The target is a MurR/RpiR family transcriptional regulator from Rhizobium.

Target sequence: MDMIDIERSARPTTIKDLKGLVVSRTVVLPDQLKKVAQFAFERPEEMAFGTIKSISVSCGVAPQTVLRLAHAFGFNGFRDFKALFRAHLRNM

Starting antibody Fv, with VH and VL each numbered sequentially: VH: QVQLVQSGAEVKKPGASVKVSCKASGYTFTEYLMHWVRQAPGQGLEWMGWIEPEIDVTNFAQIFQGRVTLTRDTSISTAYMDLNRLKSDDTAVYYCARPSPYYDDDSGNAMGVWGAGTTVTVSS VL: DIQMTQSPSSLSASVGDRVTITCQASQDIEGSLNWYQQQPGKAPKLLIYDATSLHTGVPSRFSGSGSGTDFTFTISSLQPEDIGTYYCQQSYIGSTFGGGTKLEIK

Predicted starting complex, target first:
Amino acid sequence: MDMIDIERSARPTTIKDLKGLVVSRTVVLPDQLKKVAQFAFERPEEMAFGTIKSISVSCGVAPQTVLRLAHAFGFNGFRDFKALFRAHLRNM
Amino acid sequence: QVQLVQSGAEVKKPGASVKVSCKASGYTFTEYLMHWVRQAPGQGLEWMGWIEPEIDVTNFAQIFQGRVTLTRDTSISTAYMDLNRLKSDDTAVYYCARPSPYYDDDSGNAMGVWGAGTTVTVSS
Amino acid sequence: DIQMTQSPSSLSASVGDRVTITCQASQDIEGSLNWYQQQPGKAPKLLIYDATSLHTGVPSRFSGSGSGTDFTFTISSLQPEDIGTYYCQQSYIGSTFGGGTKLEIK
């Protein structure tokens, strides 16, 4: 399954789904995107309540790299991606 | 200095395919989505999809699923839109567009840079 | 897909008039709404991003407001160069343009 099919059938809805895509190599992230992904998996609260700017500073990447991670997982933008992390925290 | 240069006008028959190119310059091609938008004569704008050019992720409008293919060649900073099984109502101007780099735009889909458009005419 | 209903479809106004155009989304899109101007024979030009923010170089007579489902675009004092067709665009899920508003100068 490739990233095109995620948008057609279902987006990832959990952090476990995101990790699964990376571990299975369905999504292969370049080094800068890996930095943001690792931060997101380790600090879901910072993703849920942070901004593109605050997250980029924390990860040591350009702000648009945070947007690019959202697109790499098939989200239309950061707002939609952030909602996954908010849902994760709500369901813990 | 940022430019999107599109391929020239095309005339096609129903049932054929068309491939429109969009060559980017003045920025790092792989750092931005590339959108495709068309406009039939006298009609409004219609979003077709976007491609994320580094890892080749795409997203399409539902009505184009199965008919449109978005690709790119990162070595020449060029995006491509391929539309197959052409019909007369596919006659339109086809635009490529790049998002603006605004940090407070969470979507990344506000299109601040546009190509001049490629006219595709489908007629028998 | 999210539907965008834009109104009016056309309008005619005089230089100096205040012009208002609206868009309504079929579902909550928060602030993910952009506005464009297209002059005849030209590519669209971004005016407003994220509902309220001016794109670089856009005159302050242009403004946007709204969130959720209802959005408004305003030209405070119409100028001759403001002719064209105006489009809203949601960017919350994929993208969808409104049907357009053709603005003519009397």

Every structure here, and every gain, loss or tie in binding, is computed rather than measured.

Step 1. VH Ile55 rests against target Pro30 and Ala72, VH Ser107 only grazes the target, and VL Asp50 forms a salt bridge with target Arg79. Is swapping Ile55 to Ala, Ser107 to Ile and Asp50 to Phe likely to harm binding?

Result: Yes, it is predicted to be harmful. No reliable bound structure emerges. Lost packing or the lost charge pair could be responsible.

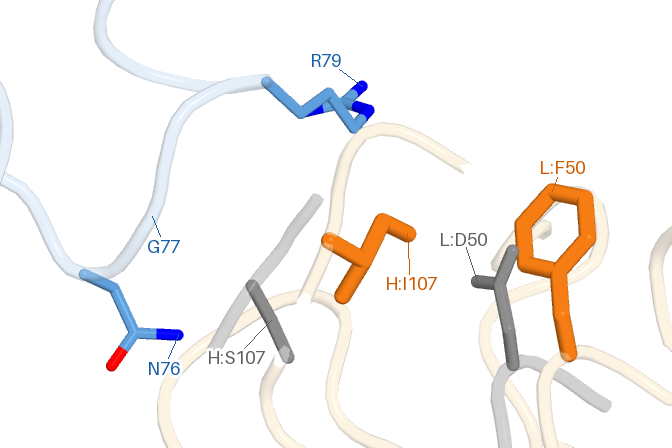
VH Ser107 to Ile and VL Asp50 to Phe near target Asn76, Gly77 and Arg79, with old side chains gray, new ones orange and target residues blue. Each close-up shows one of several predicted models, with close polar atoms joined by dashes; the text counts only contacts that most of the models share.

Step 2. VH Tyr103, in CDR-H3, leans on target Pro63. What happens to binding when the starting design carries Tyr103 to Phe?

Result: Predicted binding deteriorates, and the swap is dropped. Only a hydroxyl is removed, suggesting that it matters, but the pose is too uncertain to show why.

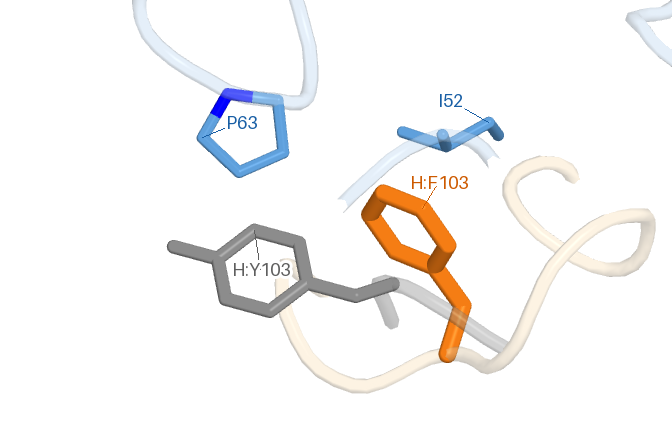
VH Tyr103 to Phe beside target Ile52 and Pro63.

Step 3. VH Glu31 hydrogen-bonds to target Gln64, VH Asn109 to the backbone of target Asn76, and VL Ser32 to target Arg79. How would you characterise the effect of Glu31 to Asp, Asn109 to Tyr and Ser32 to Leu?

Result: Strongly favourable. Predicted binding improves greatly, making this the best design so far.

VH Tyr109 keeps the backbone bond, lies against target Leu67 and His71, and hydrogen-bonds to that histidine. The VH Asp31 backbone bonds to target Arg68, while VL Leu32 makes no stable contact. The binder shifts, bringing VH Glu52 and Glu54 against target Arg68 but losing the VL Asp50 salt bridge. A ring that adds packing while keeping polar bonds is a plausible benefit, though no swap can be credited alone.

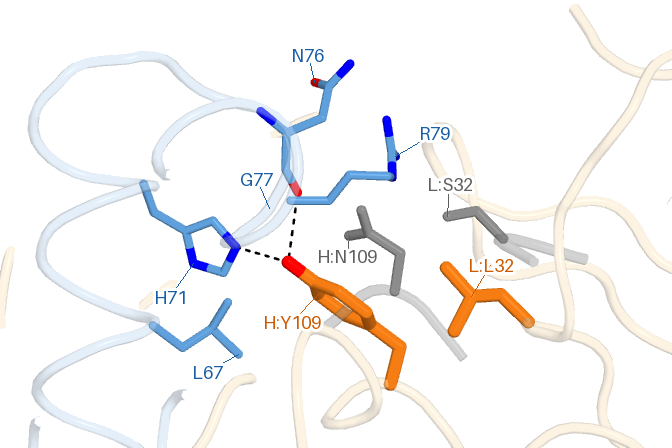
VH Asn109 to Tyr and VL Ser32 to Leu with target Leu67, His71, Asn76 and Arg79.

Step 4. VH Tyr103 now contacts target Ile52, Pro63 and Gln64. VH Asp104 brushes target Ile52 and Lys53, and VL Ile93 brushes target Asn76. After Tyr103 to Asn, Asp104 to Leu and Ile93 to Glu, how does the binder compare with the best design so far?

Result: It is predicted to bind worse and is set aside. VH Asn103 just reaches target Gly60, VH Leu104 finds no lasting partner, and VL Glu93 stays peripheral. The pose moves, shedding hydrogen bonds to target Arg68 and His71. Losing the tyrosine's packing may contribute.

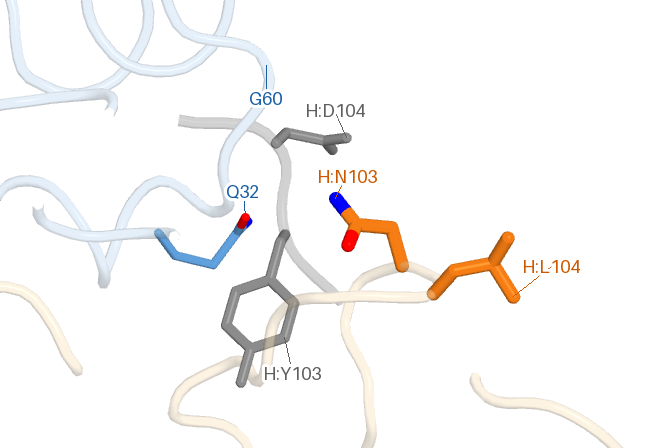
VH Tyr103 to Asn and Asp104 to Leu near target Gln32 and Gly60, with the old binder overlaid on the new pose.

Step 5. VH Ile55, in CDR-H2, nestles among target Pro30, Arg68 and Ala72. Would you expect Ile55 to Val to bind more tightly or more loosely?

Result: Far more loosely, by prediction, so isoleucine stays. The variant cannot be placed with confidence. Valine is just one carbon smaller, which suggests that this patch is sensitive to hydrophobic reach and shape.

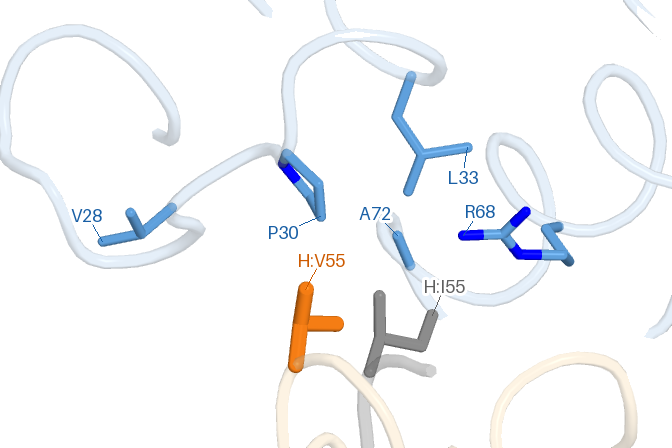
VH Ile55 to Val among target Pro30, Leu33, Arg68 and Ala72.

Step 6. VH Asn59, VH Gly108 and VL Glu30 make glancing contact with target Asn76, Leu67 and Arg79, respectively. Are Asn59 to Leu, Gly108 to Leu and Glu30 to Tyr likely to hurt?

Result: Yes, the predicted harm is large, and none is kept. All three add packing: VH Leu59 against target Asn76, VH Leu108 against target Ile52, Leu67 and Phe78, and VL Tyr30 against target Arg79. However, VH Asp106 loses its bond to the target's Phe78 backbone and its packing against Arg79. Replacing a flexible glycine may strain CDR-H3, costing more than the new contacts return.

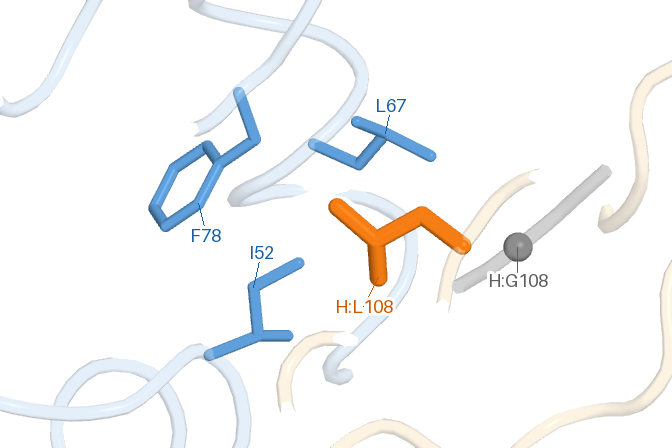
VH Gly108 to Leu beside target Ile52, Leu67 and Phe78.

Step 7. VH Glu54 lies against target Pro30 and Arg68, forming a salt bridge with the arginine. What happens to binding with Glu54 to Tyr?

Result: Computed binding weakens, so glutamate remains. Tyrosine touches the same residues but cannot pair charges, a likely cause of the loss. The pose also shifts, breaking the bond from the VH Asp31 backbone to target Arg68.

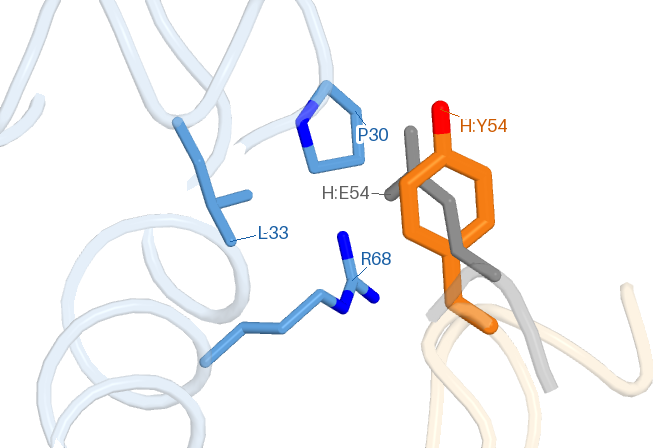
VH Glu54 to Tyr with target Pro30, Leu33 and Arg68.

Step 8. VH Asp106 sits along target Gly77 to Arg79, bonding to the Phe78 backbone and pairing with the arginine. VH Tyr109 engages target Leu67, His71 and Asn76, while VL Leu32 has no steady partner. What is the effect of Asp106 to Glu, Tyr109 to Asn and Leu32 to Arg?

Result: Very unfavourable. Predicted binding suffers badly, and the swaps are discarded. With no dependable pose, the reasons are guesses: the ring is gone, glutamate may overreach, and the new arginine may repel target Arg79.

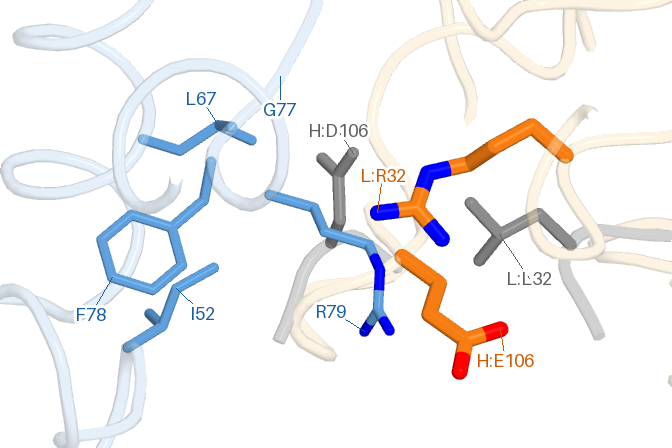
VH Asp106 to Glu and VL Leu32 to Arg near target Gly77, Phe78 and Arg79.

Step 9. The VH Thr30 backbone bonds to target Arg68, VH Leu33 skims target His71, and VH Tyr103 covers target Ile52, Pro63 and Gln64. Following Thr30 to Ser, Leu33 to Tyr and Tyr103 to Lys, how does the binder compare?

Result: It is modelled to bind far worse than the best design so far, which stands. Its placement is unresolved. The new tyrosine might crowd target His71, and lysine may be a poor substitute for a broad ring.

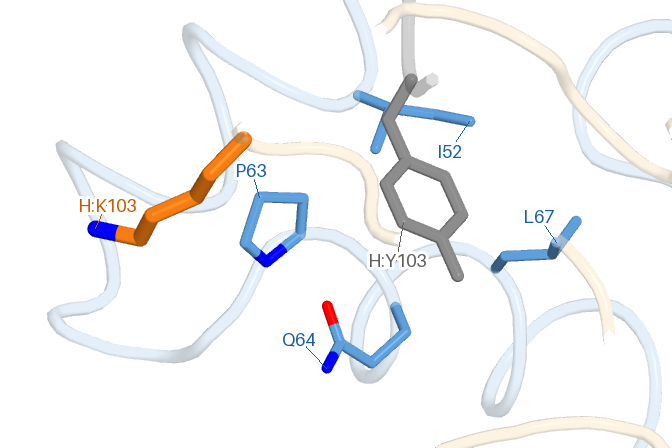
VH Tyr103 to Lys, overlaid on the earlier pose, with target Ile52, Pro63 and Gln64.

Step 10. VH Glu54 and Ile55 both meet target Pro30 and Arg68, and VH Tyr109 lies on target Leu67 and His71. Do Glu54 to Asn, Ile55 to Phe and Tyr109 to Trp tighten or loosen binding?

Result: They loosen predicted binding greatly and are dropped. No trustworthy complex results. Removing a charge while enlarging two well-packed side chains could spoil both attraction and fit.

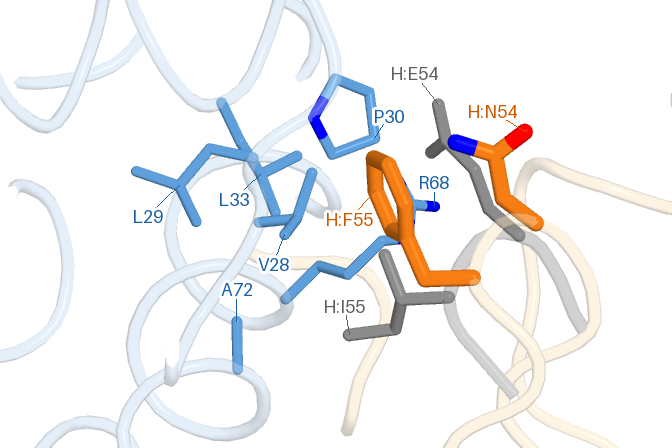
VH Ile55 to Phe and Glu54 to Asn, overlaid on the earlier pose, near target Pro30, Arg68 and Ala72.

Step 11. VH Thr30 still bonds to target Arg68, VH Tyr103 covers the patch around target Pro63, and VH Asp106 pairs with target Arg79. Are Thr30 to Tyr, Tyr103 to Met and Asp106 to Lys likely to be harmful?

Result: Yes, severely so in the prediction, and none carries forward. The new contacts are uncertain, but reversing a charge beside target Arg79 is a natural suspect.

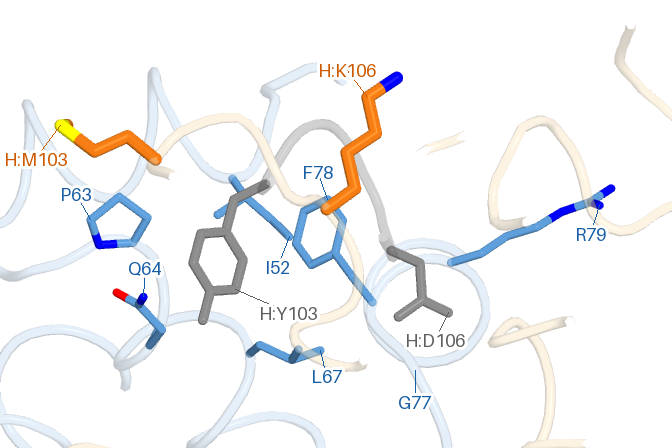
VH Asp106 to Lys and Tyr103 to Met with target Ile52, Pro63, Phe78 and Arg79.

Step 12. VL Glu30, in CDR-L1, only grazes target Arg79. What happens to binding with Glu30 to Asn?

Result: Predicted binding improves greatly, and this becomes the best design so far.

The VL Asn30 backbone hydrogen-bonds to target Arg79, and the binder resettles. VH Trp50 gains contacts with target Gly74 and Asn76, the VH Asp31 backbone switches from target Arg68 to Gln64, and VH Glu52 loses its hydrogen bond to target His71. Since asparagine bonds through its backbone, the shorter, neutral side chain may help indirectly by allowing a better overall fit.

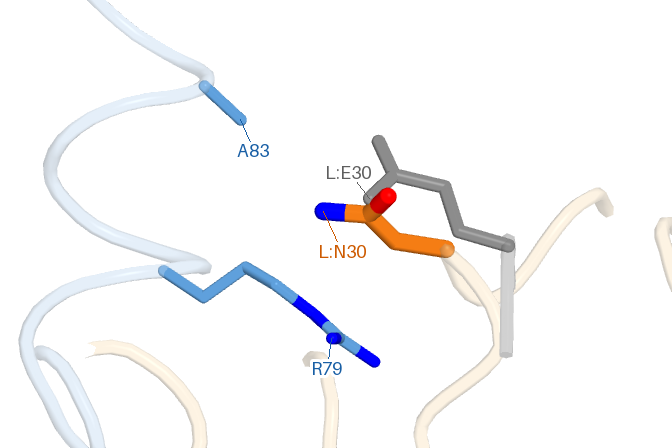
VL Glu30 to Asn near target Arg79 and Ala83, with the old binder overlaid on the new pose.

Step 13. VH Leu33, Trp50 and Glu52 all press against target His71. The tryptophan also bonds to target Asn76, and the glutamate pairs with target Arg68. How would you characterise Leu33 to Arg, Trp50 to Ser and Glu52 to Lys?

Result: Strongly unfavourable for predicted binding, so the swaps are rejected. No convincing pose is found. They probably dismantle the packing around target His71 while bringing positive charge toward target Arg68.

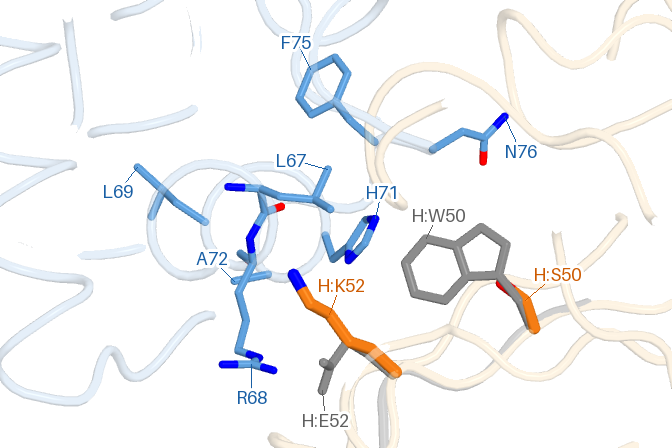
VH Trp50 to Ser and Glu52 to Lys, overlaid on the earlier pose, with target Arg68, His71 and Asn76.

Step 14. VH Tyr102 rests on target Leu67. Following Tyr102 to His, how does the binder compare with the best design so far?

Result: It is predicted to bind comparably, and tyrosine is retained. Histidine preserves the contact, although VH Tyr109 loses a bond to the target's Gly77 backbone. A smaller ring seems sufficient here.

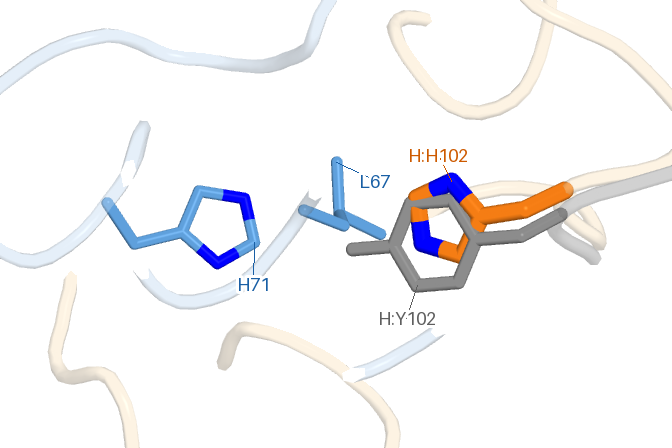
VH Tyr102 to His beside target Leu67 and His71.

Step 15. VH Glu54 leans on target Arg68, and VH Asn59 skims target Gly74 and Asn76. VH Tyr109 now lies along target Asn76 to Asp80, hydrogen-bonding to that stretch's backbone and to Asp80 itself. With Glu54 to Tyr, Asn59 to Gly and Tyr109 to Thr, is binding tighter or looser?

Result: Much looser, by prediction, and the swaps are dropped. VH Tyr54 still meets target Arg68 and VH Gly59 brushes target Ile6, but VH Thr109 keeps only target Asn76. The pose shifts, VH Glu52 and Ile55 lose their packing against target Arg68, and VL Asp1 approaches the like-charged target Glu7. Losing the network around VH Tyr109 probably contributes.

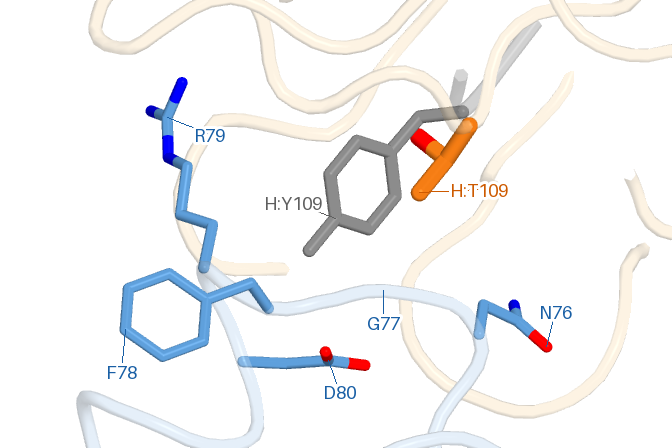
VH Tyr109 to Thr along target Asn76 to Asp80.

The best design overall comes from step 12 and is predicted to bind far better than the start. It carries VH Glu31 to Asp, VH Asn109 to Tyr, VL Glu30 to Asn and VL Ser32 to Leu.

Final sequence: VH: QVQLVQSGAEVKKPGASVKVSCKASGYTFTDYLMHWVRQAPGQGLEWMGWIEPEIDVTNFAQIFQGRVTLTRDTSISTAYMDLNRLKSDDTAVYYCARPSPYYDDDSGYAMGVWGAGTTVTVSS VL: DIQMTQSPSSLSASVGDRVTITCQASQDINGLLNWYQQQPGKAPKLLIYDATSLHTGVPSRFSGSGSGTDFTFTISSLQPEDIGTYYCQQSYIGSTFGGGTKLEIK

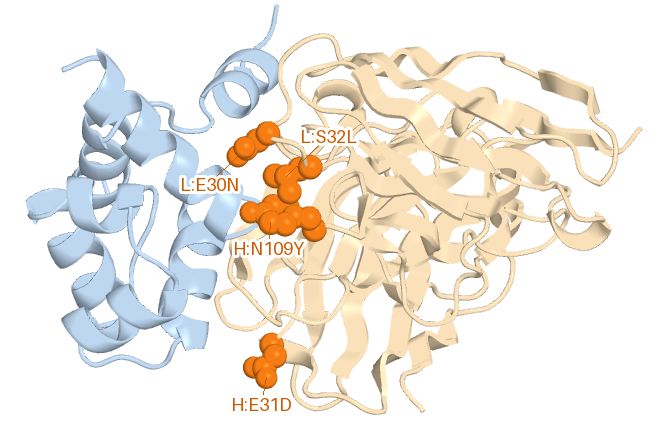
The final complex, with the target pale blue, the binder pale orange and the changed side chains as orange spheres.

So what does this target want? The predictions favour well-placed acids at its arginines: VH Asp31, Glu52 and Glu54 around target Arg68, and VH Asp106 and VL Asp50 at target Arg79. Not every neighbour should be acidic, since VL position 30 does better with neutral asparagine.

They also favour fitted packing: VH Ile55 against target Pro30 and Ala72, VH Leu33 and Trp50 around target His71, and VH Tyr109 combining a ring with hydrogen bonds along target Asn76 to Asp80. Many of these preferences rest on modelled contacts and grouped swaps, so they remain tentative.

VH position 102 accepts tyrosine or histidine. VH Tyr103 is best kept, as every variant replacing it fared worse, although the final contacts do not explain why. The predictions argue against trimming VH Ile55, placing positive charges near the target's arginines, and adding bulk that disturbs existing hydrogen bonds.